# Editing an antibody against the PhiH1 repressor

Target, the PhiH1 repressor: MRLSGSWQSVWDDRILEWMRENEGTGTPKEVHDSGLVRVSRTQVGRRMKKLAENGLLTHVGNGAYVITDEGKAYLDEEYDAEEGVYINGSGPTEPSTSADAETNDV

Starting antibody Fv: VH: QVQLVQSGAEVRKPGASVTVSCKTSGYTFTESDIVWVRQAPGQGLEWMGVINLDKGYSYFAQKFKGRVTLTRDTSTSTVFMELSSLRSDDTAIYYCARDLQIKRGGSFTDALDFWGQGTLVTVSS VL: DIVMTQSPLSLPVTPGEAASISCRSSQSLLNDDGLNVLDWYLQKPGQSPQLLIYLASVRYTGVPHRFSGSGSGTEFTLKISRVEAEDVGVYYCMQTYGPGTFGQGTKVEIK

Structure prediction before any mutation:
């Protein structure tokens, strides 16, 4: 189970998944036009900005975003989006402290 | 005194590759993105792509995906644009420009406030 | 891509007269925070482009007050209240809502 942050919405995972499948890049328009989320382009833009503020995307100018290593790790259950740290046994940051939700440590 | 200084003019044959460098000075290299813009002779400006200099991520206009590579060397404060599989219609002046990203009203705004002098790339058989 | 359309493409002006350049986008440039993400640039003969206006109406540092930008959504205007000889060149709008795109340019010249 992914360790989502309290700041997330239900659409964030779909946005990140689309970004990863789209060579790691995308704009709010591209995400909206994909049909994977059922919210307005404006709402997609708000979510992508929020994802970037929390380190799961990086804004690269002119409304474009790139999924970060942390964003990919979050999708793979290796990063705690609430604490902003990698989960034990998955990366450089230890430990995941406040969201001991189900994670598969390897 | 922000400056962006580009490498000199290049001549290539169709099918070759070219690399244009853009050396920055007068500001902290990683604070801003670098955008590449080209201008064919007698034509308007065409946005090609952007590189984030802190983390090295790039995004390209659809027309250039697969042919353009942007890289940076933080130790020399230099950005490189490589364009491959050159065609005669790639003949243009290539500019690097600093993307001044200012947070205003909760949004990042983009403005190309400093430009390099331009590099003429000529592709001819 | 967001298509930017400028008019006119050529604008001969008499020194001291006003000039007006229109830029229209294929979609709204009004972002989620109510800001119109549109820039204006001037390319003087033989020079690199220079920034004049960003966010549709904010003058960049050092730009003379005779330049003003206005508009919202899909329609934008750059005005030069009193054209001077140094204002000749090609003016471009560029949207920054998405991956940038420029208008075709408006060549301003003294007649």
């Amino acid at each position: 189970m992914r360790l989502s942050g309290s700041w997330q919405s239900v659409w964030d995972d779909r946005i990140l998944e689309w970004m990863r499948e789209n060579e790691g890049t995308g704009t709010p328009k591209e995400v909206h036009d994909s049909g994977l989320v059922r919210v307005s382009r404006t709402q997609v833009g708000r979510r992508m900005k929020k994802l970037a503020e929390n380190g799961l995307l990086t804004h690269v100018g002119n409304g474009a975003y790139v999924i970060t290593d942390e964003g990919k790790a979050y999708l793979d259950e290796e990063y705690d989006a609430e604490e902003g740290v990698y989960i034990n046994g998955s990366g450089p940051t230890e430990p995941s402290t406040s969201a001991d939700a189900e994670t598969n440590d390897v | 005194q922000v400056q962006l200084v580009q490498s000199g003019a290049e001549v290539r044959k169709p099918g070759a590759s070219v690399t244009v460098s853009c050396k920055t000075s007068g500001y902290t290299f990683t604070e801003s993105d670098i955008v590449w813009v080209r201008q064919a002779p007698g034509q308007g400006l065409e946005w090609m792509g952007v590189i984030n200099l802190d983390k090295g991520y790039s995004y390209f206009a659809q027309k250039f995906k697969g042919r353009v590579t942007l890289t940076r060397d933080t130790s020399t404060s230099t950005v490189f644009m490589e364009l491959s599989s050159l065609r005669s219609d790639d003949t243009a002046i290539y500019y690097c420009a600093r993307d001044l990203q200012i947070k205003r009203g909760g949004s990042f705004t983009d403005a190309l406030d400093f430009w390099g002098q331009g590099t003429l790339v000529t592709v001819s058989s | 891509d967001i298509v930017m359309t400028q008019s006119p493409l050529s604008l001969p002006v008499t020194p001291g007269e006003a000039a007006s350049i229109s830029c229209r986008s294929s979609q709204s440039l009004l972002n989620d925070d109510g800001l119109n993400v549109l820039d204006w640039y001037l390319q003087k003969p033989g020079q690199s482009p220079q920034l004049l206006i960003y966010l549709a109406s904010v003058r960049y540092t050092g730009v003379p007050h005779r330049f003003s930008g206005s508009g919202s959504g899909t329609e934008f205007t750059l005005k030069i209240s009193r054209v001077e000889a140094e204002d000749v060149g090609v003016y471009y709008c560029m949207q920054t809502y998405g991956p940038g795109t420029f208008g075709q340019g408006t060549k301003v010249e003294i007649k």

The site spans helical residues P28–E30, R41, T42, G45, R46 and K49, strand residues T58–G61 and A64–V66, and loop residues T25, T27, N62 and G63. Numbering is sequential along each chain, with no antibody scheme applied.

All structures and binding effects here are computed, so however plausible, they remain unmeasured. Each round edits the baseline, the best design so far. The starting antibody cannot be placed reliably on the target.

## Round 1

What do heavy-chain N52T (CDR-H2) and light-chain P99I (CDR-L3) do?

Result: The pair comes out behind in the prediction. Neither version docks convincingly, so contacts cannot explain why.

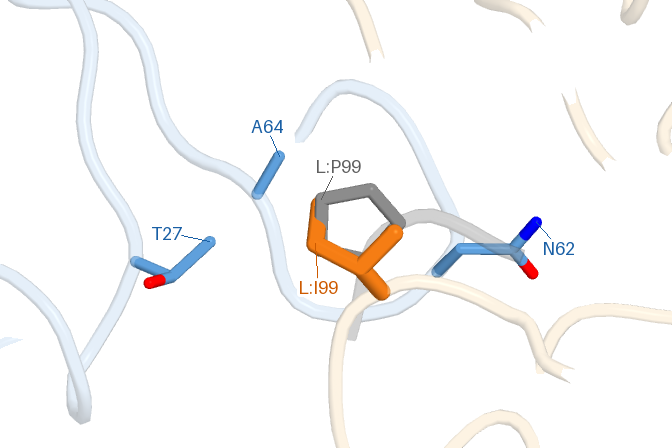
Light-chain P99I with target T27, N62 and A64; close-ups show old side chains gray, new ones orange and target residues blue. In every panel, a dashed line is a polar contact in that particular model; the description keeps to bonds found in a majority of the models.

## Round 2

How does heavy-chain Y57F, in CDR-H2, fare?

Result: The prediction puts it behind. The ring loses its hydroxyl, but with placement still uncertain, no contact can be blamed.

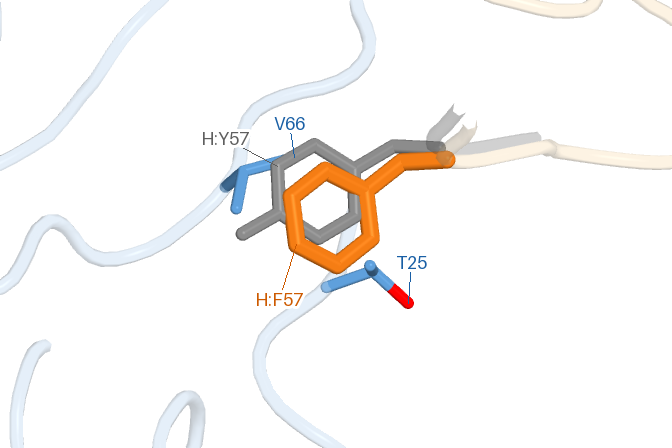
Heavy-chain Y57F with target T25 and V66, the old binder overlaid on the new pose.

## Round 3

What follows from heavy-chain D33I, in CDR-H1?

Result: It comes out ahead in the prediction and becomes the baseline. A credible pose emerges, with I33 grazing target V60 and G61. This uncharged patch probably suits isoleucine better than a carboxylate, which is costly to shield from water.

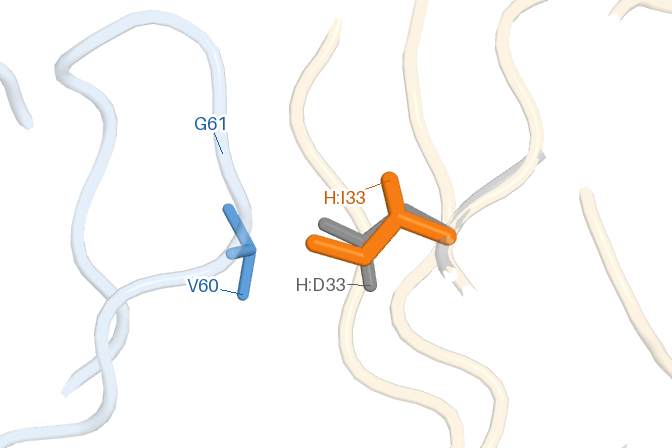
Heavy-chain D33I with target V60 and G61, the old binder overlaid on the new pose.

## Round 4

What about light-chain D32E, in CDR-L1?

Result: It comes out about level in the prediction. The longer acid rests against target R46, losing aspartate's salt bridge to it. Light-chain D33 gains a bridge to target K49, perhaps compensating.

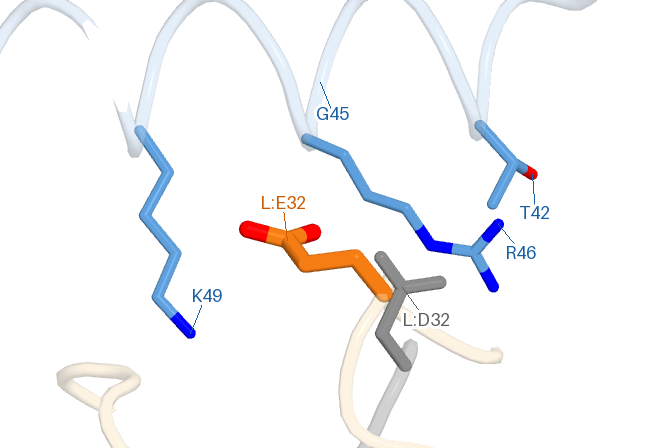
Light-chain D32E with target T42, G45, R46 and K49.

## Round 5

How do heavy-chain I33A and D99N (CDR-H3) fare together?

Result: The prediction shows little change. A33 brushes only target V60, while N99 brushes G61 as well as N62, which the aspartate already grazed. New contacts elsewhere include the salt bridge from light-chain D33 to target K49. Bulk at heavy-chain 33 seems dispensable in this combination.

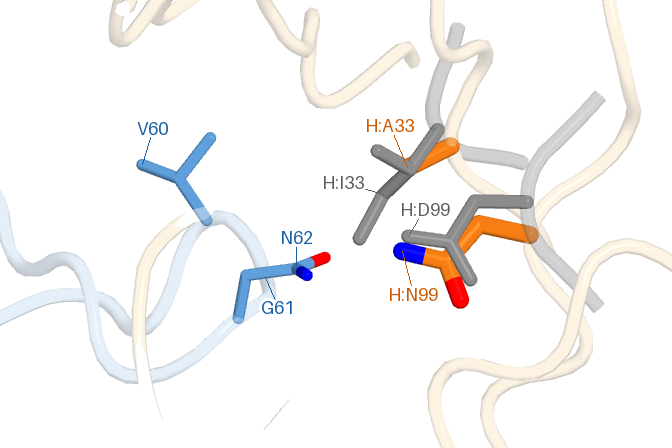
Heavy-chain D99N and I33A with target V60, G61 and N62.

## Round 6

What does heavy-chain Y57H do?

Result: It roughly ties with the baseline in the prediction. The pose shifts, yet histidine lies against target T58 and V66 as tyrosine does, suggesting either ring can cover them.

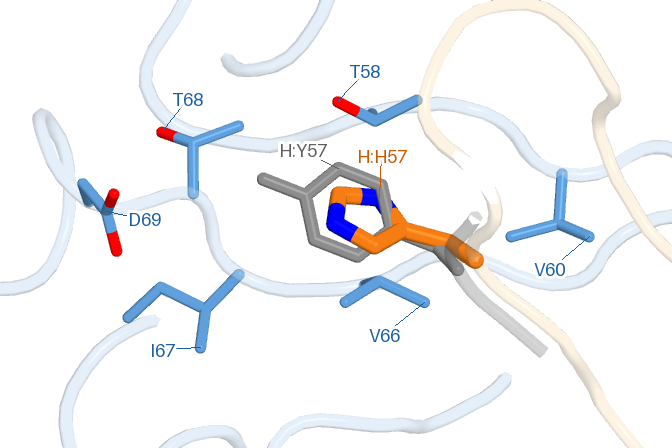
Heavy-chain Y57H with target T58, V60, V66 and I67–D69.

## Round 7

What happens with heavy-chain I33L and light-chain Q27A (CDR-L1)?

Result: Neither ahead nor behind, the pair leaves the prediction much the same. Leucine adds target N62 to isoleucine's faint contacts, and A27 skims R41, where glutamine has no lasting contact. Heavy-chain 33 appears to accept several nonpolar shapes.

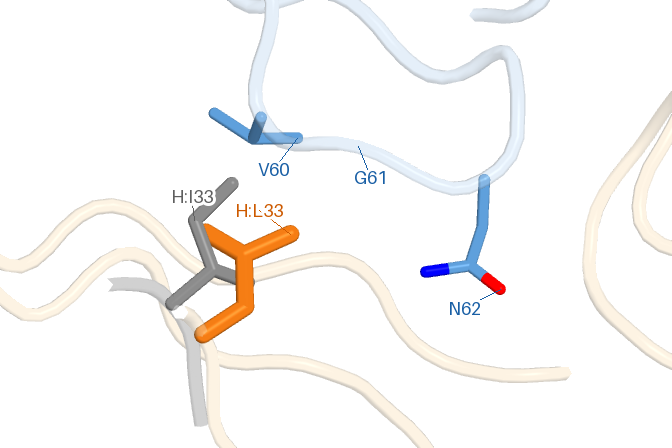
Heavy-chain I33L with target V60, G61 and N62.

## Round 8

How do heavy-chain K55E (CDR-H2) and light-chain G98D (CDR-L3) fare?

Result: The predicted outcome is about even. In a shifted pose, E55 grazes target T58, where lysine has no lasting contact. D98 trades glycine's faint contact with target N62 for packing against K29 and a salt bridge to R41. An added bridge need not improve a design.

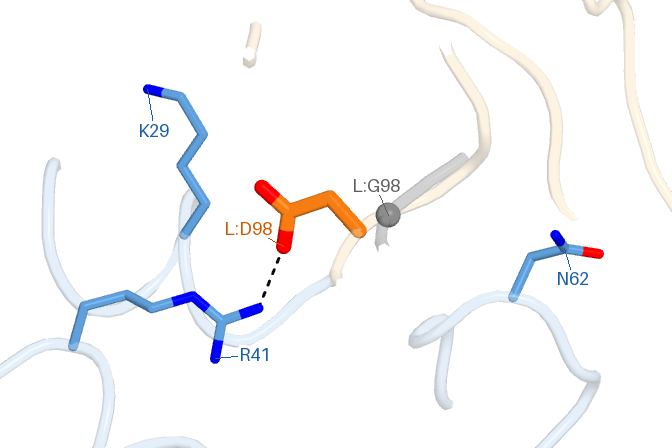
Light-chain G98D with target K29, R41 and N62.

## Round 9

What comes of heavy-chain I33E and G106Q (CDR-H3), plus light-chain G100H (CDR-L3)?

Result: The trio falls far behind in the prediction. The reliable pose disappears, along with G106's backbone hydrogen bond to target K49 and the light touches of I33 on V60 and G61 and of G100 on N62. Restoring an acid at 33 may hurt, as may replacing flexible glycines, but these effects cannot be separated.

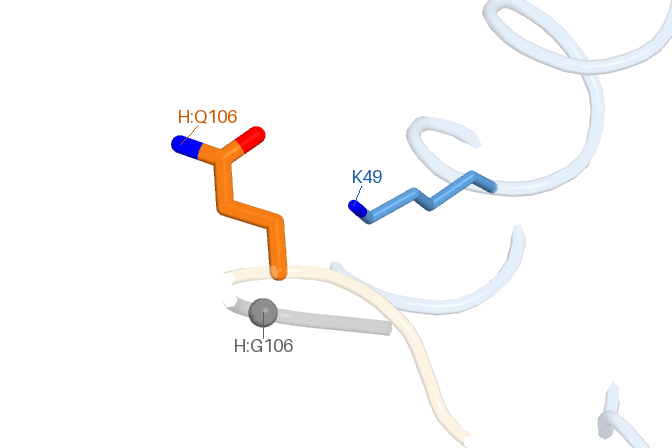
Heavy-chain G106Q with target K49, the variant overlaid on the earlier design's pose.

## Round 10

What do heavy-chain Y57H and D99N do alongside light-chain P99G?

Result: This combination comes out far ahead in the prediction, and all three edits carry forward. Light-chain 99 gives up proline's packing against target T27 and forms backbone hydrogen bonds with N62. H57 still covers target T58 and V66, while heavy-chain N99 has no lasting contact. Light-chain I2, Q27 and D32 gain packing against target K29, R41 and R46 respectively, though heavy-chain G106 loses its bond to K49.

Glycine offers flexibility and the backbone NH that proline lacks. That makes P99G a plausible contributor, but no variant isolates it.

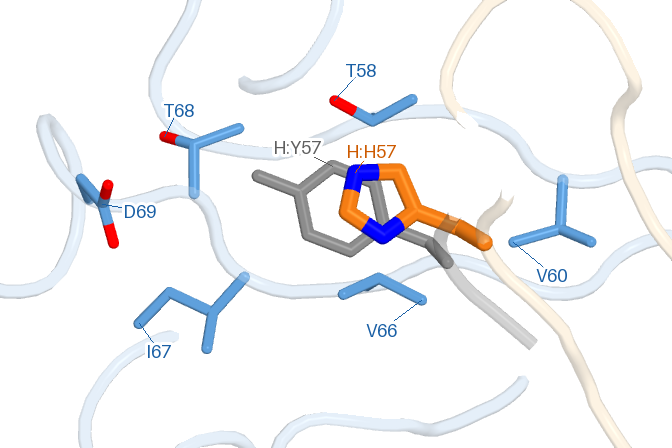
Heavy-chain Y57H with target T58, V60, V66 and I67–D69.

## Round 11

How do heavy-chain N52M and light-chain S28W (CDR-L1) fare?

Result: They land behind in the prediction. Methionine keeps asparagine's contact with target V60 and adds T58, but cannot reproduce its hydrogen bond to the H59 backbone. W28 loses serine's backbone bond to target R41 and finds no lasting contact. Either loss could outweigh the contacts gained elsewhere.

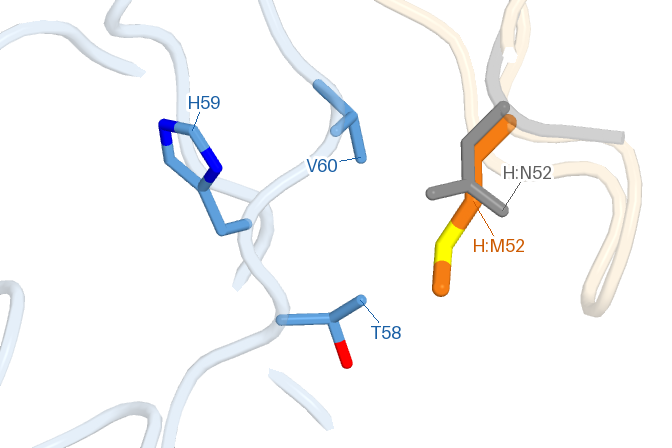
Heavy-chain N52M with target T58, H59 and V60.

## Round 12

What about heavy-chain G105L and D110W, both in CDR-H3?

Result: The prediction puts them far behind. Position 105 makes no persistent contact either way. Tryptophan settles against target H59 and G61, giving up aspartate's packing and hydrogen bond with N62. Heavy-chain N99 gains a bond to N62, apparently too little to compensate.

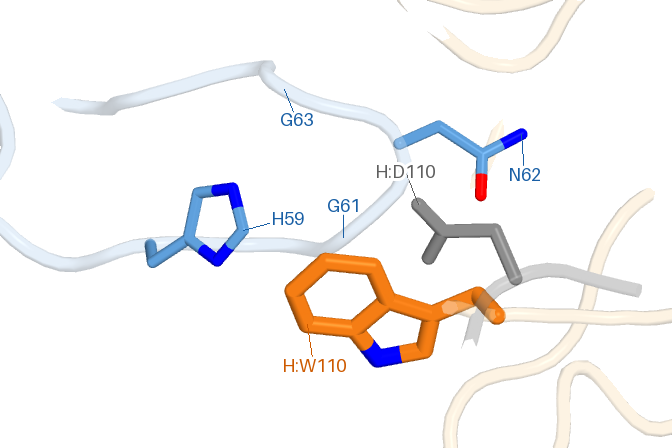
Heavy-chain D110W with target H59, G61, N62 and G63.

## Round 13

What does heavy-chain D110G do alone?

Result: It comes out behind in the prediction. Glycine only skims target N62, and the bond to that residue's backbone is lost. Although heavy-chain N52 and N99 gain hydrogen bonds, this round and the previous one suggest that aspartate's bond matters.

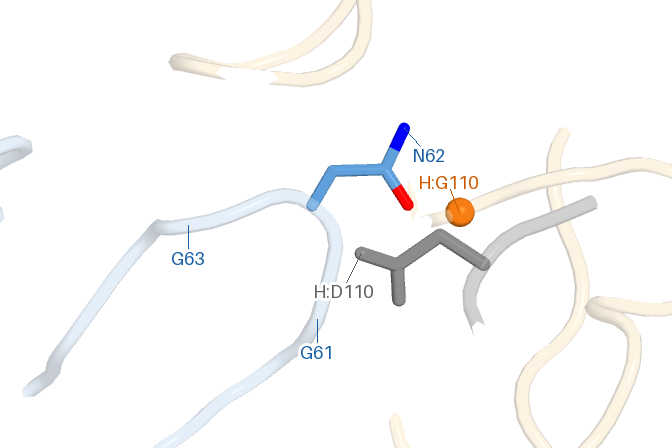
Heavy-chain D110G with target G61, N62 and G63.

## Round 14

How does light-chain D32E fare with light-chain T96S (CDR-L3)?

Result: The pair moves ahead in the prediction and becomes the baseline. E32 lies against target G45 as well as R46. S96 hydrogen-bonds to target N62, where threonine only packs, and heavy-chain I33 settles against G61. Shedding a methyl may help the hydroxyl align, though D32E's earlier tie, on another baseline, does not establish which edit helps.

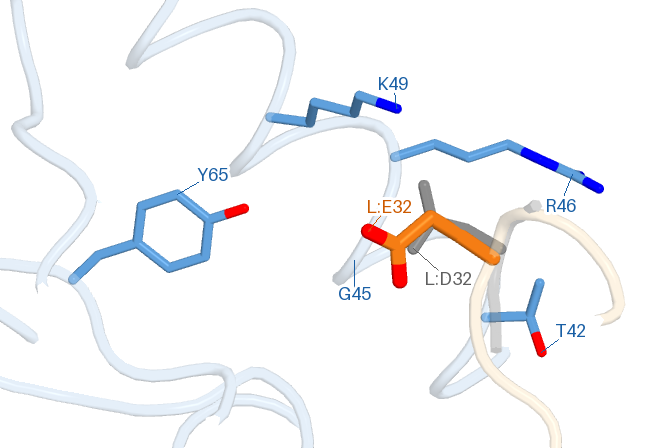
Light-chain D32E with target T42, G45, R46, K49 and Y65.

## Round 15

What follows from light-chain L29V (CDR-L1) and G98A?

Result: Together they come out ahead in the prediction and are kept. V29 grazes target R41, where leucine has no lasting contact. A98 exchanges glycine's faint contacts with target T27 and N62 for packing against K29. Light-chain Y97 and the S28 backbone gain hydrogen bonds to R41, so the edits may jointly help seat both loops.

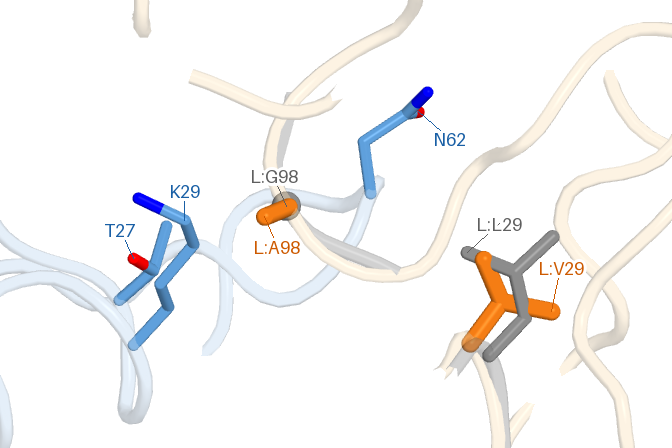
Light-chain G98A and L29V with target T27, K29 and N62.

## The resulting design

The round 15 design is the best overall: VH: QVQLVQSGAEVRKPGASVTVSCKTSGYTFTESIIVWVRQAPGQGLEWMGVINLDKGHSYFAQKFKGRVTLTRDTSTSTVFMELSSLRSDDTAIYYCARNLQIKRGGSFTDALDFWGQGTLVTVSS VL: DIVMTQSPLSLPVTPGEAASISCRSSQSVLNEDGLNVLDWYLQKPGQSPQLLIYLASVRYTGVPHRFSGSGSGTEFTLKISRVEAEDVGVYYCMQSYAGGTFGQGTKVEIK

It carries heavy-chain D33I, Y57H and D99N, and light-chain L29V, D32E, T96S, G98A and P99G. It comes out far ahead of the start in the prediction, with a confidently modelled interface.

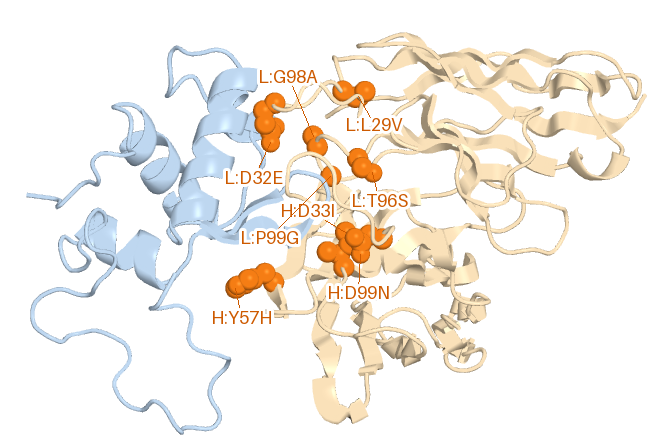
The whole complex, with the target pale blue, the binder pale orange and changed side chains as orange spheres.

## What this target wants

The predictions favor surrounding target N62 with compact hydrogen-bonding partners: heavy-chain D110, light-chain S96 and the backbone of light-chain G99. Heavy-chain W47 adds packing.

Along the target's T58–V66 stretch, they favor a nonpolar residue at heavy-chain 33, with V50 also against G61, asparagine at 52 for the H59 backbone, and histidine or tyrosine at 57. Heavy-chain Y59 covers target T27, E30 and A64 and hydrogen-bonds to E30.

On the helices, acidic light-chain 32 and 33 meet target R46 and K49, and the heavy-chain G105 backbone also bonds to K49. Light-chain S28 and Y97 hydrogen-bond to target R41, while I2 and A98 rest against K29.

The predictions argue against an acid at heavy-chain 33 and against removing D110. More tentatively, since those edits came in groups, they disfavor trading N52 or light-chain S28 for bulk, or enlarging the glycines at heavy-chain 105 and 106 and light-chain 100.